Q: What surface of the target does the binder cover?

A: The binder, a nanobody, covers a patch of helices and loops on a sulfurtransferase from Thermodesulfobacteriota, where aromatic and other hydrophobic side chains mix with basic ones. Every structure and binding change discussed here is a computed prediction, not an experimental observation.

Q: The target sequence is: MISHYLELNGKRYLLSDNYQLLDLTSWDFQIRDYIARQLNLKLSDDHVKVIELIRRSYEQREKHPFVRVVTADMAREMGPEKGTMRYFYGLFPKGIHQAFQLAGLPMQGFCF

The starting nanobody, numbered sequentially along its chain, is: EVQLVESGGGLVQAGGSLRLSCVASGINLEFMPMAWYRQPPGNERDWVATIFLDEIKYADSVKGRFTVSRDNAKNTLYLQMNSLEPEDTATYYCWDKDADIWGQGTLVTVSS

Here is the predicted structure of the unmutated complex.
Amino acid sequence: MISHYLELNGKRYLLSDNYQLLDLTSWDFQIRDYIARQLNLKLSDDHVKVIELIRRSYEQREKHPFVRVVTADMAREMGPEKGTMRYFYGLFPKGIHQAFQLAGLPMQGFCF
Amino acid sequence: EVQLVESGGGLVQAGGSLRLSCVASGINLEFMPMAWYRQPPGNERDWVATIFLDEIKYADSVKGRFTVSRDNAKNTLYLQMNSLEPEDTATYYCWDKDADIWGQGTLVTVSS
């Protein structure tokens, strides 16, 4: 595994070579936005809301949420018209694992 | 809405080959953890293979005979089945793990 430090405004972040945050406790809006730039994803207000929903879900359940859990949360907090898989995949075209990376959640193994 | 549609099933003699397709809409298969499952008549669904990014895994019963591939331009997942045996007779399904969405299935019958 290859990793490196990145410094933003005096704070250091440990990243993998594919821009995965390796120390979850360091997550903040600075590293979120840096990762989004590396993934060529422009974050809207709705992106930020969903990322925060995902972080809260992980904190509560101590596991990565399924898409259906995220869309249920989106329906409650953003309205039923936005709480759909279509809207979720519109925000995150590379899927929920892209959203996890932006949310600073731990990497998942290849597991079914 | 997210949909998966399998096709390519049919009747084939033992030793023969078939290629199954799973066409997706509403998601980009390139970035999704996907699986093939099969359900023999009167039995439960059995795992066949998984693909996530560059990582592919197979059940022991199909290794060396079945190959999974993906055509990103067509948003289609394939299962190439060679050296078919009567015990491969089943309805074959593709599954999107993150969305928990199944296709309708395609029937493969392998005759002696």

What does the binder swap p.Ala99Thr do in CDR3?

A: It is predicted to be harmless, with no real gain. Threonine keeps alanine's contact with target Met85 and adds Tyr89, while binder Met32 loses target Gly95. The starting design remains the running best.

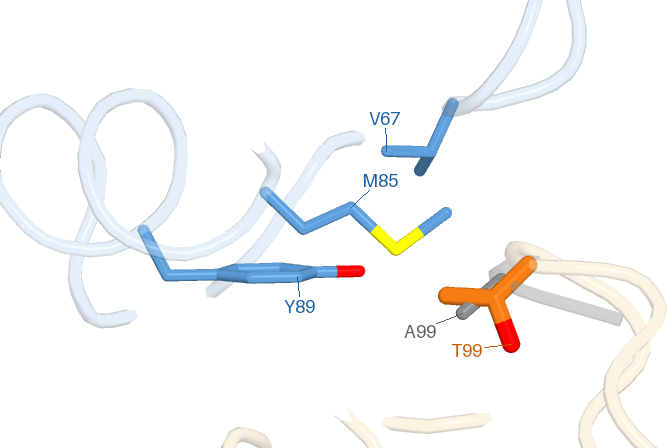
The p.Ala99Thr swap near target Val67, Met85 and Tyr89, with the old side chain gray, the new one orange and target residues blue. Throughout, dashed lines are the polar contacts of just the one model drawn; the text follows the consensus of the predictions, so the two can differ.

Q: And p.Asp98Met, next door?

A: Predicted binding is much weaker. Aspartate lies against target Ile96 and His97, hydrogen-bonds to that histidine, and makes a backbone-to-backbone hydrogen bond with target Val67. The candidate has no reliable placement, perhaps because methionine lacks the carboxylate.

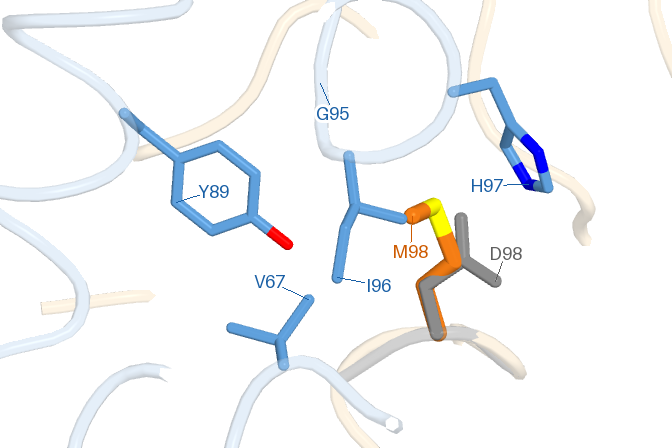
The p.Asp98Met swap laid onto the earlier pose, near target Val67, Ile96 and His97.

Q: What about p.Ile51Asp in CDR2?

A: It is predicted to be very harmful, leaving the binding position uncertain. Isoleucine only grazes target Phe110, so contacts don't explain this; a charge here may disturb the nanobody's own core.

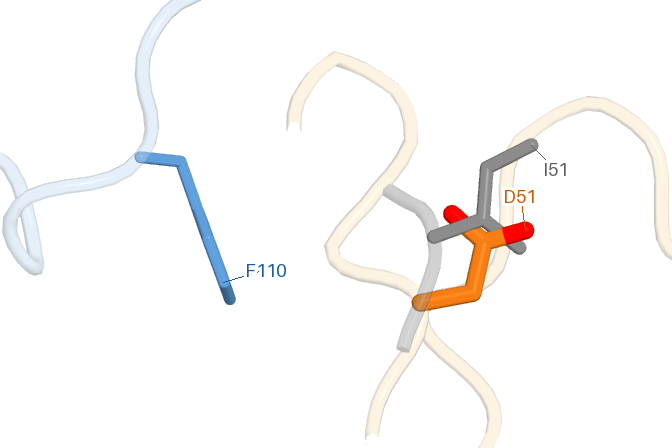
The p.Ile51Asp swap near target Phe110.

Q: How does p.Phe31Asp fare in CDR1?

A: This candidate is predicted to bind far worse, with no dependable pose. Phenylalanine rests against target Lys94. Aspartate could in principle pair with lysine, but covering its hydrocarbon stem with a ring apparently matters more.

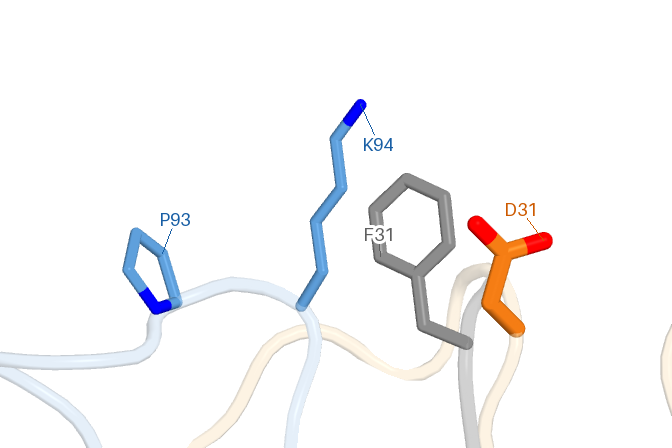
The p.Phe31Asp swap laid onto the earlier pose, near target Pro93 and Lys94.

Q: And p.Lys57Phe in CDR2?

A: Predicted binding weakens sharply, and the complex becomes uncertain. Lysine lies along target Phe110 and hydrogen-bonds to its backbone. A phenyl ring cannot donate that bond, which may explain the loss.

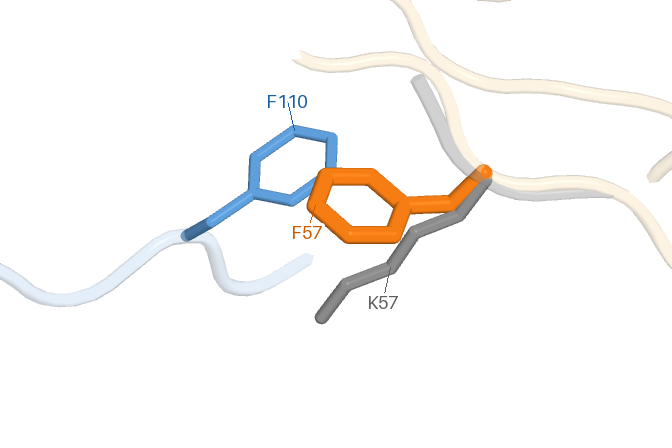
The p.Lys57Phe swap laid onto the earlier pose, near target Phe110.

Q: What happens with p.Lys97Tyr in CDR3?

A: Predicted binding is stronger. Lysine touches only target Phe112, whereas tyrosine also reaches Phe66 and Phe110, a cluster that plausibly suits another ring. Binder Pro33 shifts from target Phe112 to Phe110, framework Trp47 gains Phe112, and binder Thr50 and Glu55 let go of Phe110. This becomes the running best.

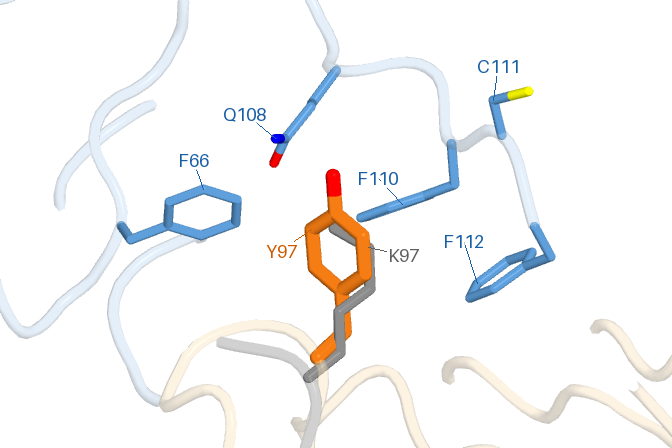
The p.Lys97Tyr swap among target Phe66, Phe110 and Phe112.

Q: On that design, what does p.Asp98His do?

A: It is predicted to be very harmful. Histidine keeps the backbone bond to target Val67 and the contacts with Ile96 and His97, adding Phe110 and a hydrogen bond to Gln108. But the hydrogen bond to target His97 disappears, as does binder Pro33's contact there. The new contacts seemingly cannot compensate.

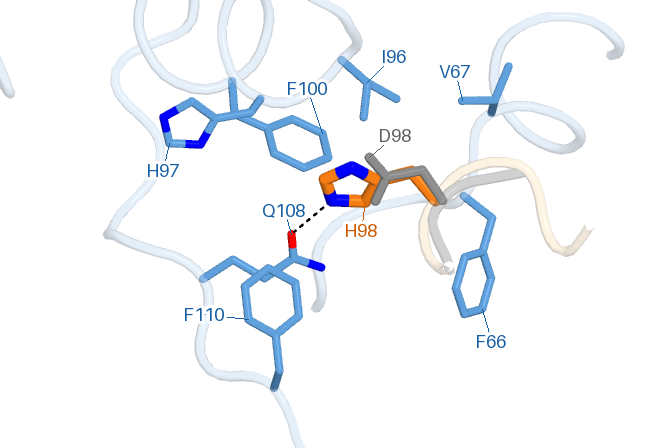
The p.Asp98His swap near target Val67, His97, Gln108 and Phe110.

Q: And p.Asp98Tyr?

A: The candidate is predicted to bind much worse and has no trustworthy pose. As with methionine and histidine, a larger, uncharged side chain seems a poor substitute for aspartate beside target His97.

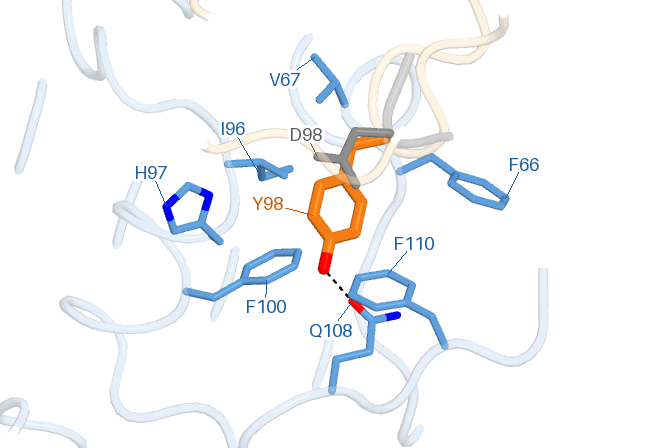
The p.Asp98Tyr swap near target Val67, Ile96 and His97.

Q: What about p.Met32Trp in CDR1?

A: Predicted binding is far weaker, without a clear placement. Methionine fits against target Tyr89 and Gly95, where a rigid double ring may be too bulky.

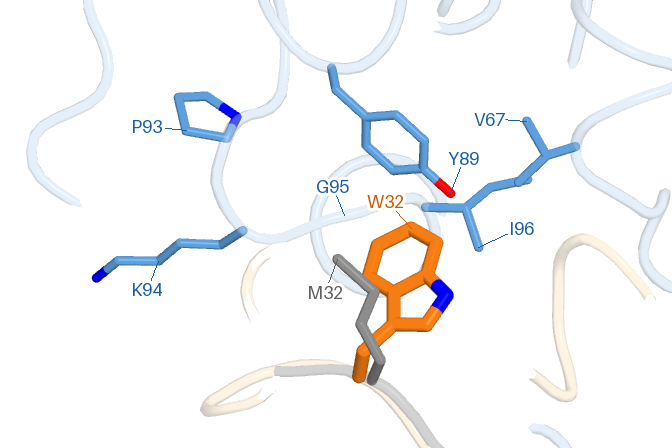
The p.Met32Trp swap laid onto the earlier pose, near target Tyr89 and Gly95.

Q: How does p.Pro33Val + p.Asp98Ser fare?

A: The pair is predicted to be very harmful, and the pose is uncertain. It replaces both the CDR1 proline touching target His97 and Phe110 and the aspartate bonded to that histidine. Either swap could be responsible.

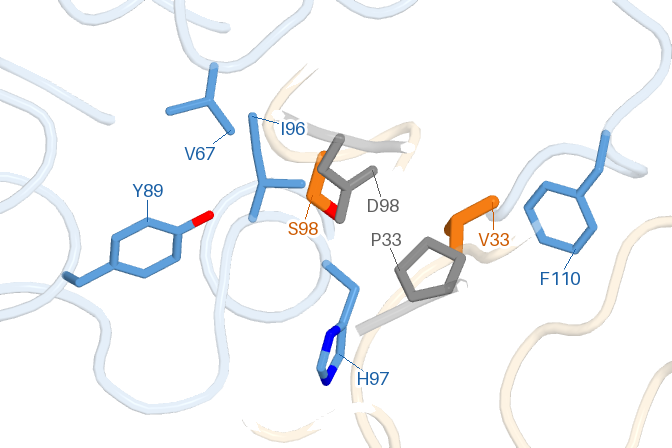
The p.Pro33Val + p.Asp98Ser swaps near target Val67, His97 and Phe110.

Q: And p.Trp95Ile in CDR3?

A: It is predicted to bind far worse, with no convincing complex. In the running best, tryptophan meets target Phe112. Isoleucine is hydrophobic too, but probably too small to replace that broad face.

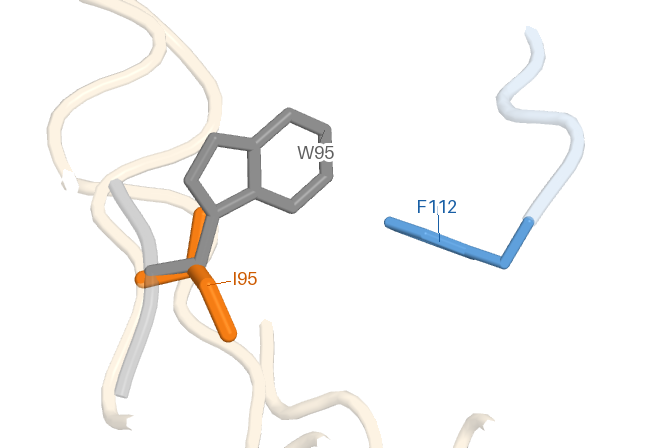
The p.Trp95Ile swap laid onto the earlier pose, near target Phe112.

Q: What does p.Met32Gln + p.Ala99Thr do?

A: Together they are predicted to be helpful, and both enter the running best. Glutamine only brushes target Tyr89 and Gly95, where methionine sat snugly. Threonine extends alanine's Met85 contact to target Val67 and Tyr89, while binder Val2 loses Met85. Threonine alone makes no difference on the starting design, so the gain cannot be assigned to either swap.

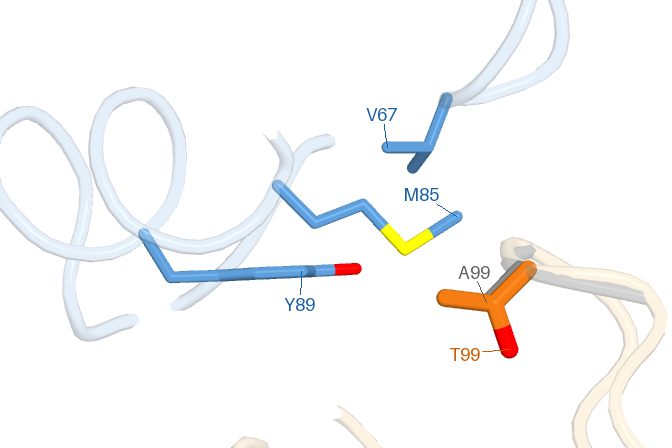
The p.Ala99Thr swap near target Val67, Met85 and Tyr89.

Q: What about p.Phe52Leu in CDR2?

A: Predicted binding is much weaker, and no reliable pose emerges. Phenylalanine contacts target His97 and Phe110, and leucine presumably cannot span those rings as well.

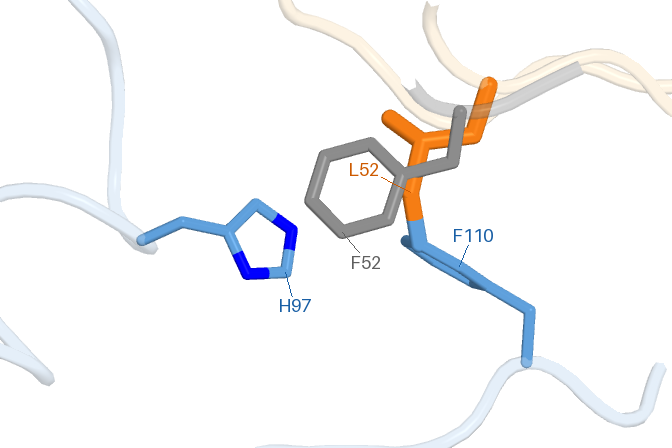
The p.Phe52Leu swap near target His97 and Phe110.

Q: And p.Phe31Tyr + p.Asp100Ser?

A: This candidate is predicted to bind much worse. Tyrosine preserves phenylalanine's contact with target Lys94. In CDR3, serine makes no lasting contact, whereas aspartate forms a salt bridge with target Arg68. That loss is the likelier cause, though this pair alone cannot establish it.

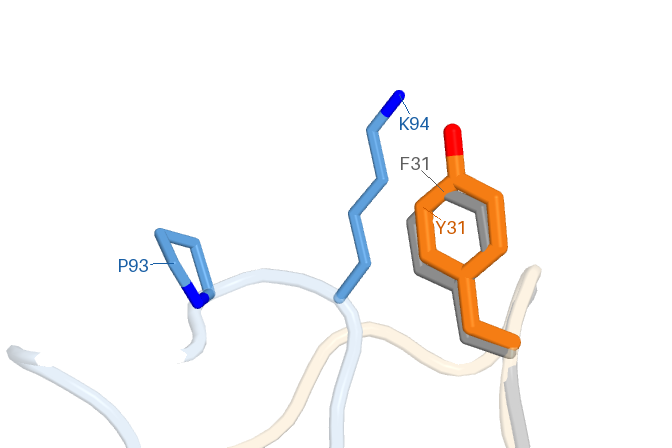
The p.Phe31Tyr swap near target Pro93 and Lys94.

Q: How does p.Thr50Met fare in CDR2?

A: It is predicted to bind better and becomes the running best. Both side chains touch target Phe112, but the longer, less polar methionine may enclose the ring more fully. Binder Ala35 now meets Phe112 too, and binder Gln32 gains a hydrogen bond to target Tyr89.

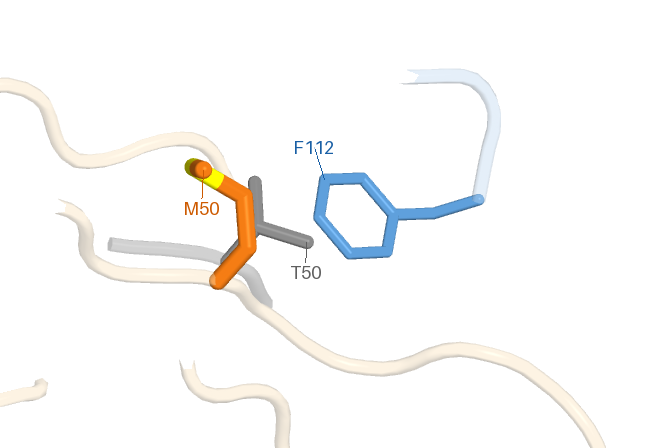
The p.Thr50Met swap beside target Phe112.

Q: What happens with p.Tyr97Arg?

A: Predicted binding is weaker. Arginine trades tyrosine's contacts with target Phe66 and Phe110 for Phe112, resembling the original lysine. Binder Pro33 regains target Phe112, and binder Met50 and Glu55 reach Phe110, but binder Trp47 loses Phe112 and binder Thr99 loses target Val67. This cluster seems to prefer a ring to a positive charge.

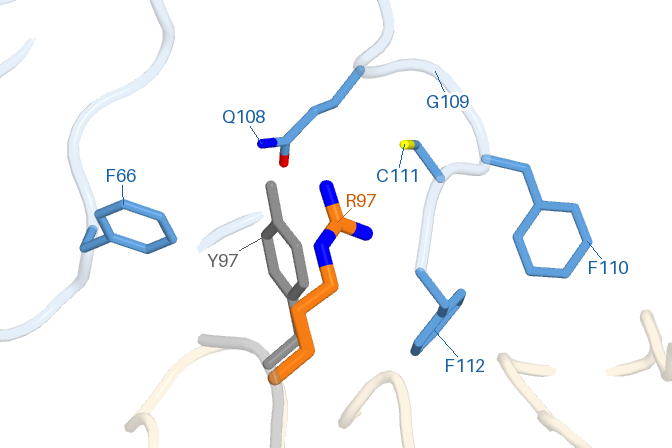
The p.Tyr97Arg swap among target Phe66, Phe110 and Phe112.

Q: And p.Phe31Tyr by itself?

A: It is predicted to be harmless, and the running best stays as it is. Either ring lies against target Lys94, although binder Thr99 loses target Val67. This points to p.Asp100Ser as the damaging half of the earlier pair, though the background now includes binder Met50.

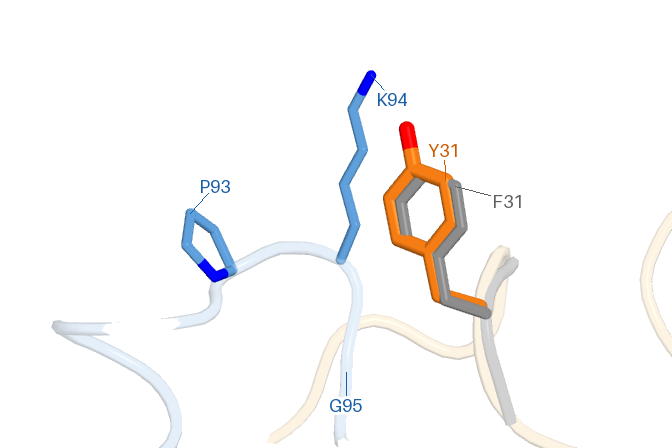
The p.Phe31Tyr swap near target Pro93, Lys94 and Gly95.

Q: What about p.Pro33Tyr + p.Asp98Gly?

A: Predicted binding is far weaker, with no dependable placement. Tyrosine may crowd proline's spot against target His97 and Phe110, while glycine removes the carboxylate beside that histidine. Their effects cannot be separated.

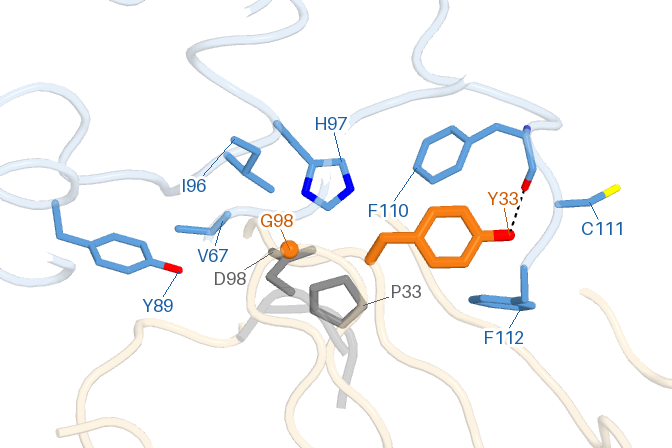
The p.Pro33Tyr + p.Asp98Gly swaps near target Val67, His97 and Phe110.

Q: Which design is best overall?

A: The one carrying p.Met32Gln + p.Thr50Met + p.Lys97Tyr + p.Ala99Thr. It is predicted to bind far better than the start, with a confidently modelled interface.

Its sequence is: EVQLVESGGGLVQAGGSLRLSCVASGINLEFQPMAWYRQPPGNERDWVAMIFLDEIKYADSVKGRFTVSRDNAKNTLYLQMNSLEPEDTATYYCWDYDTDIWGQGTLVTVSS

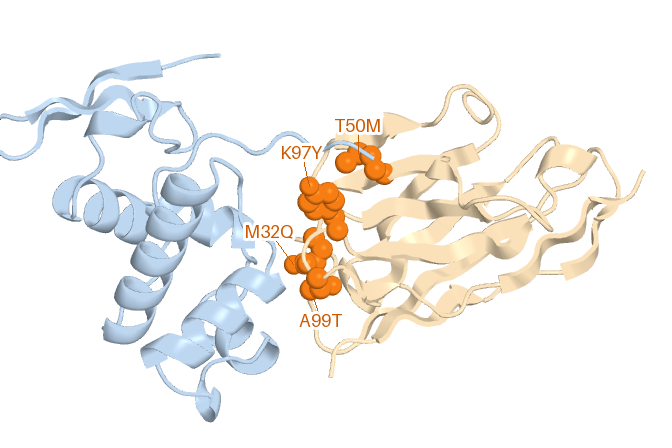
The whole final complex, with the target pale blue, the binder pale orange and side chains that differ from the start as orange spheres.

Q: What does this target want from a binder?

A: The predictions favor hydrophobic and aromatic cover for target Phe66, Phe110 and Phe112, supplied by binder Tyr97, Met50, Phe52 and Trp95, with Pro33, Ala35 and Trp47 alongside. They favor binder Asp98 for its hydrogen bonds to target His97 and the Val67 backbone, and a phenylalanine or tyrosine at binder position 31 against target Lys94. Binder Gln32 and Thr99 are favored as a pair around target Tyr89.

They also favor keeping binder Ile51, Lys57 and probably Asp100, although none makes a clear contact in the final model. On the binder, they disfavor replacing Asp98, exchanging the rings at 52 or 95 for smaller aliphatic side chains, and placing tryptophan at 32, aspartate at 31 or 51, or a positive charge at 97.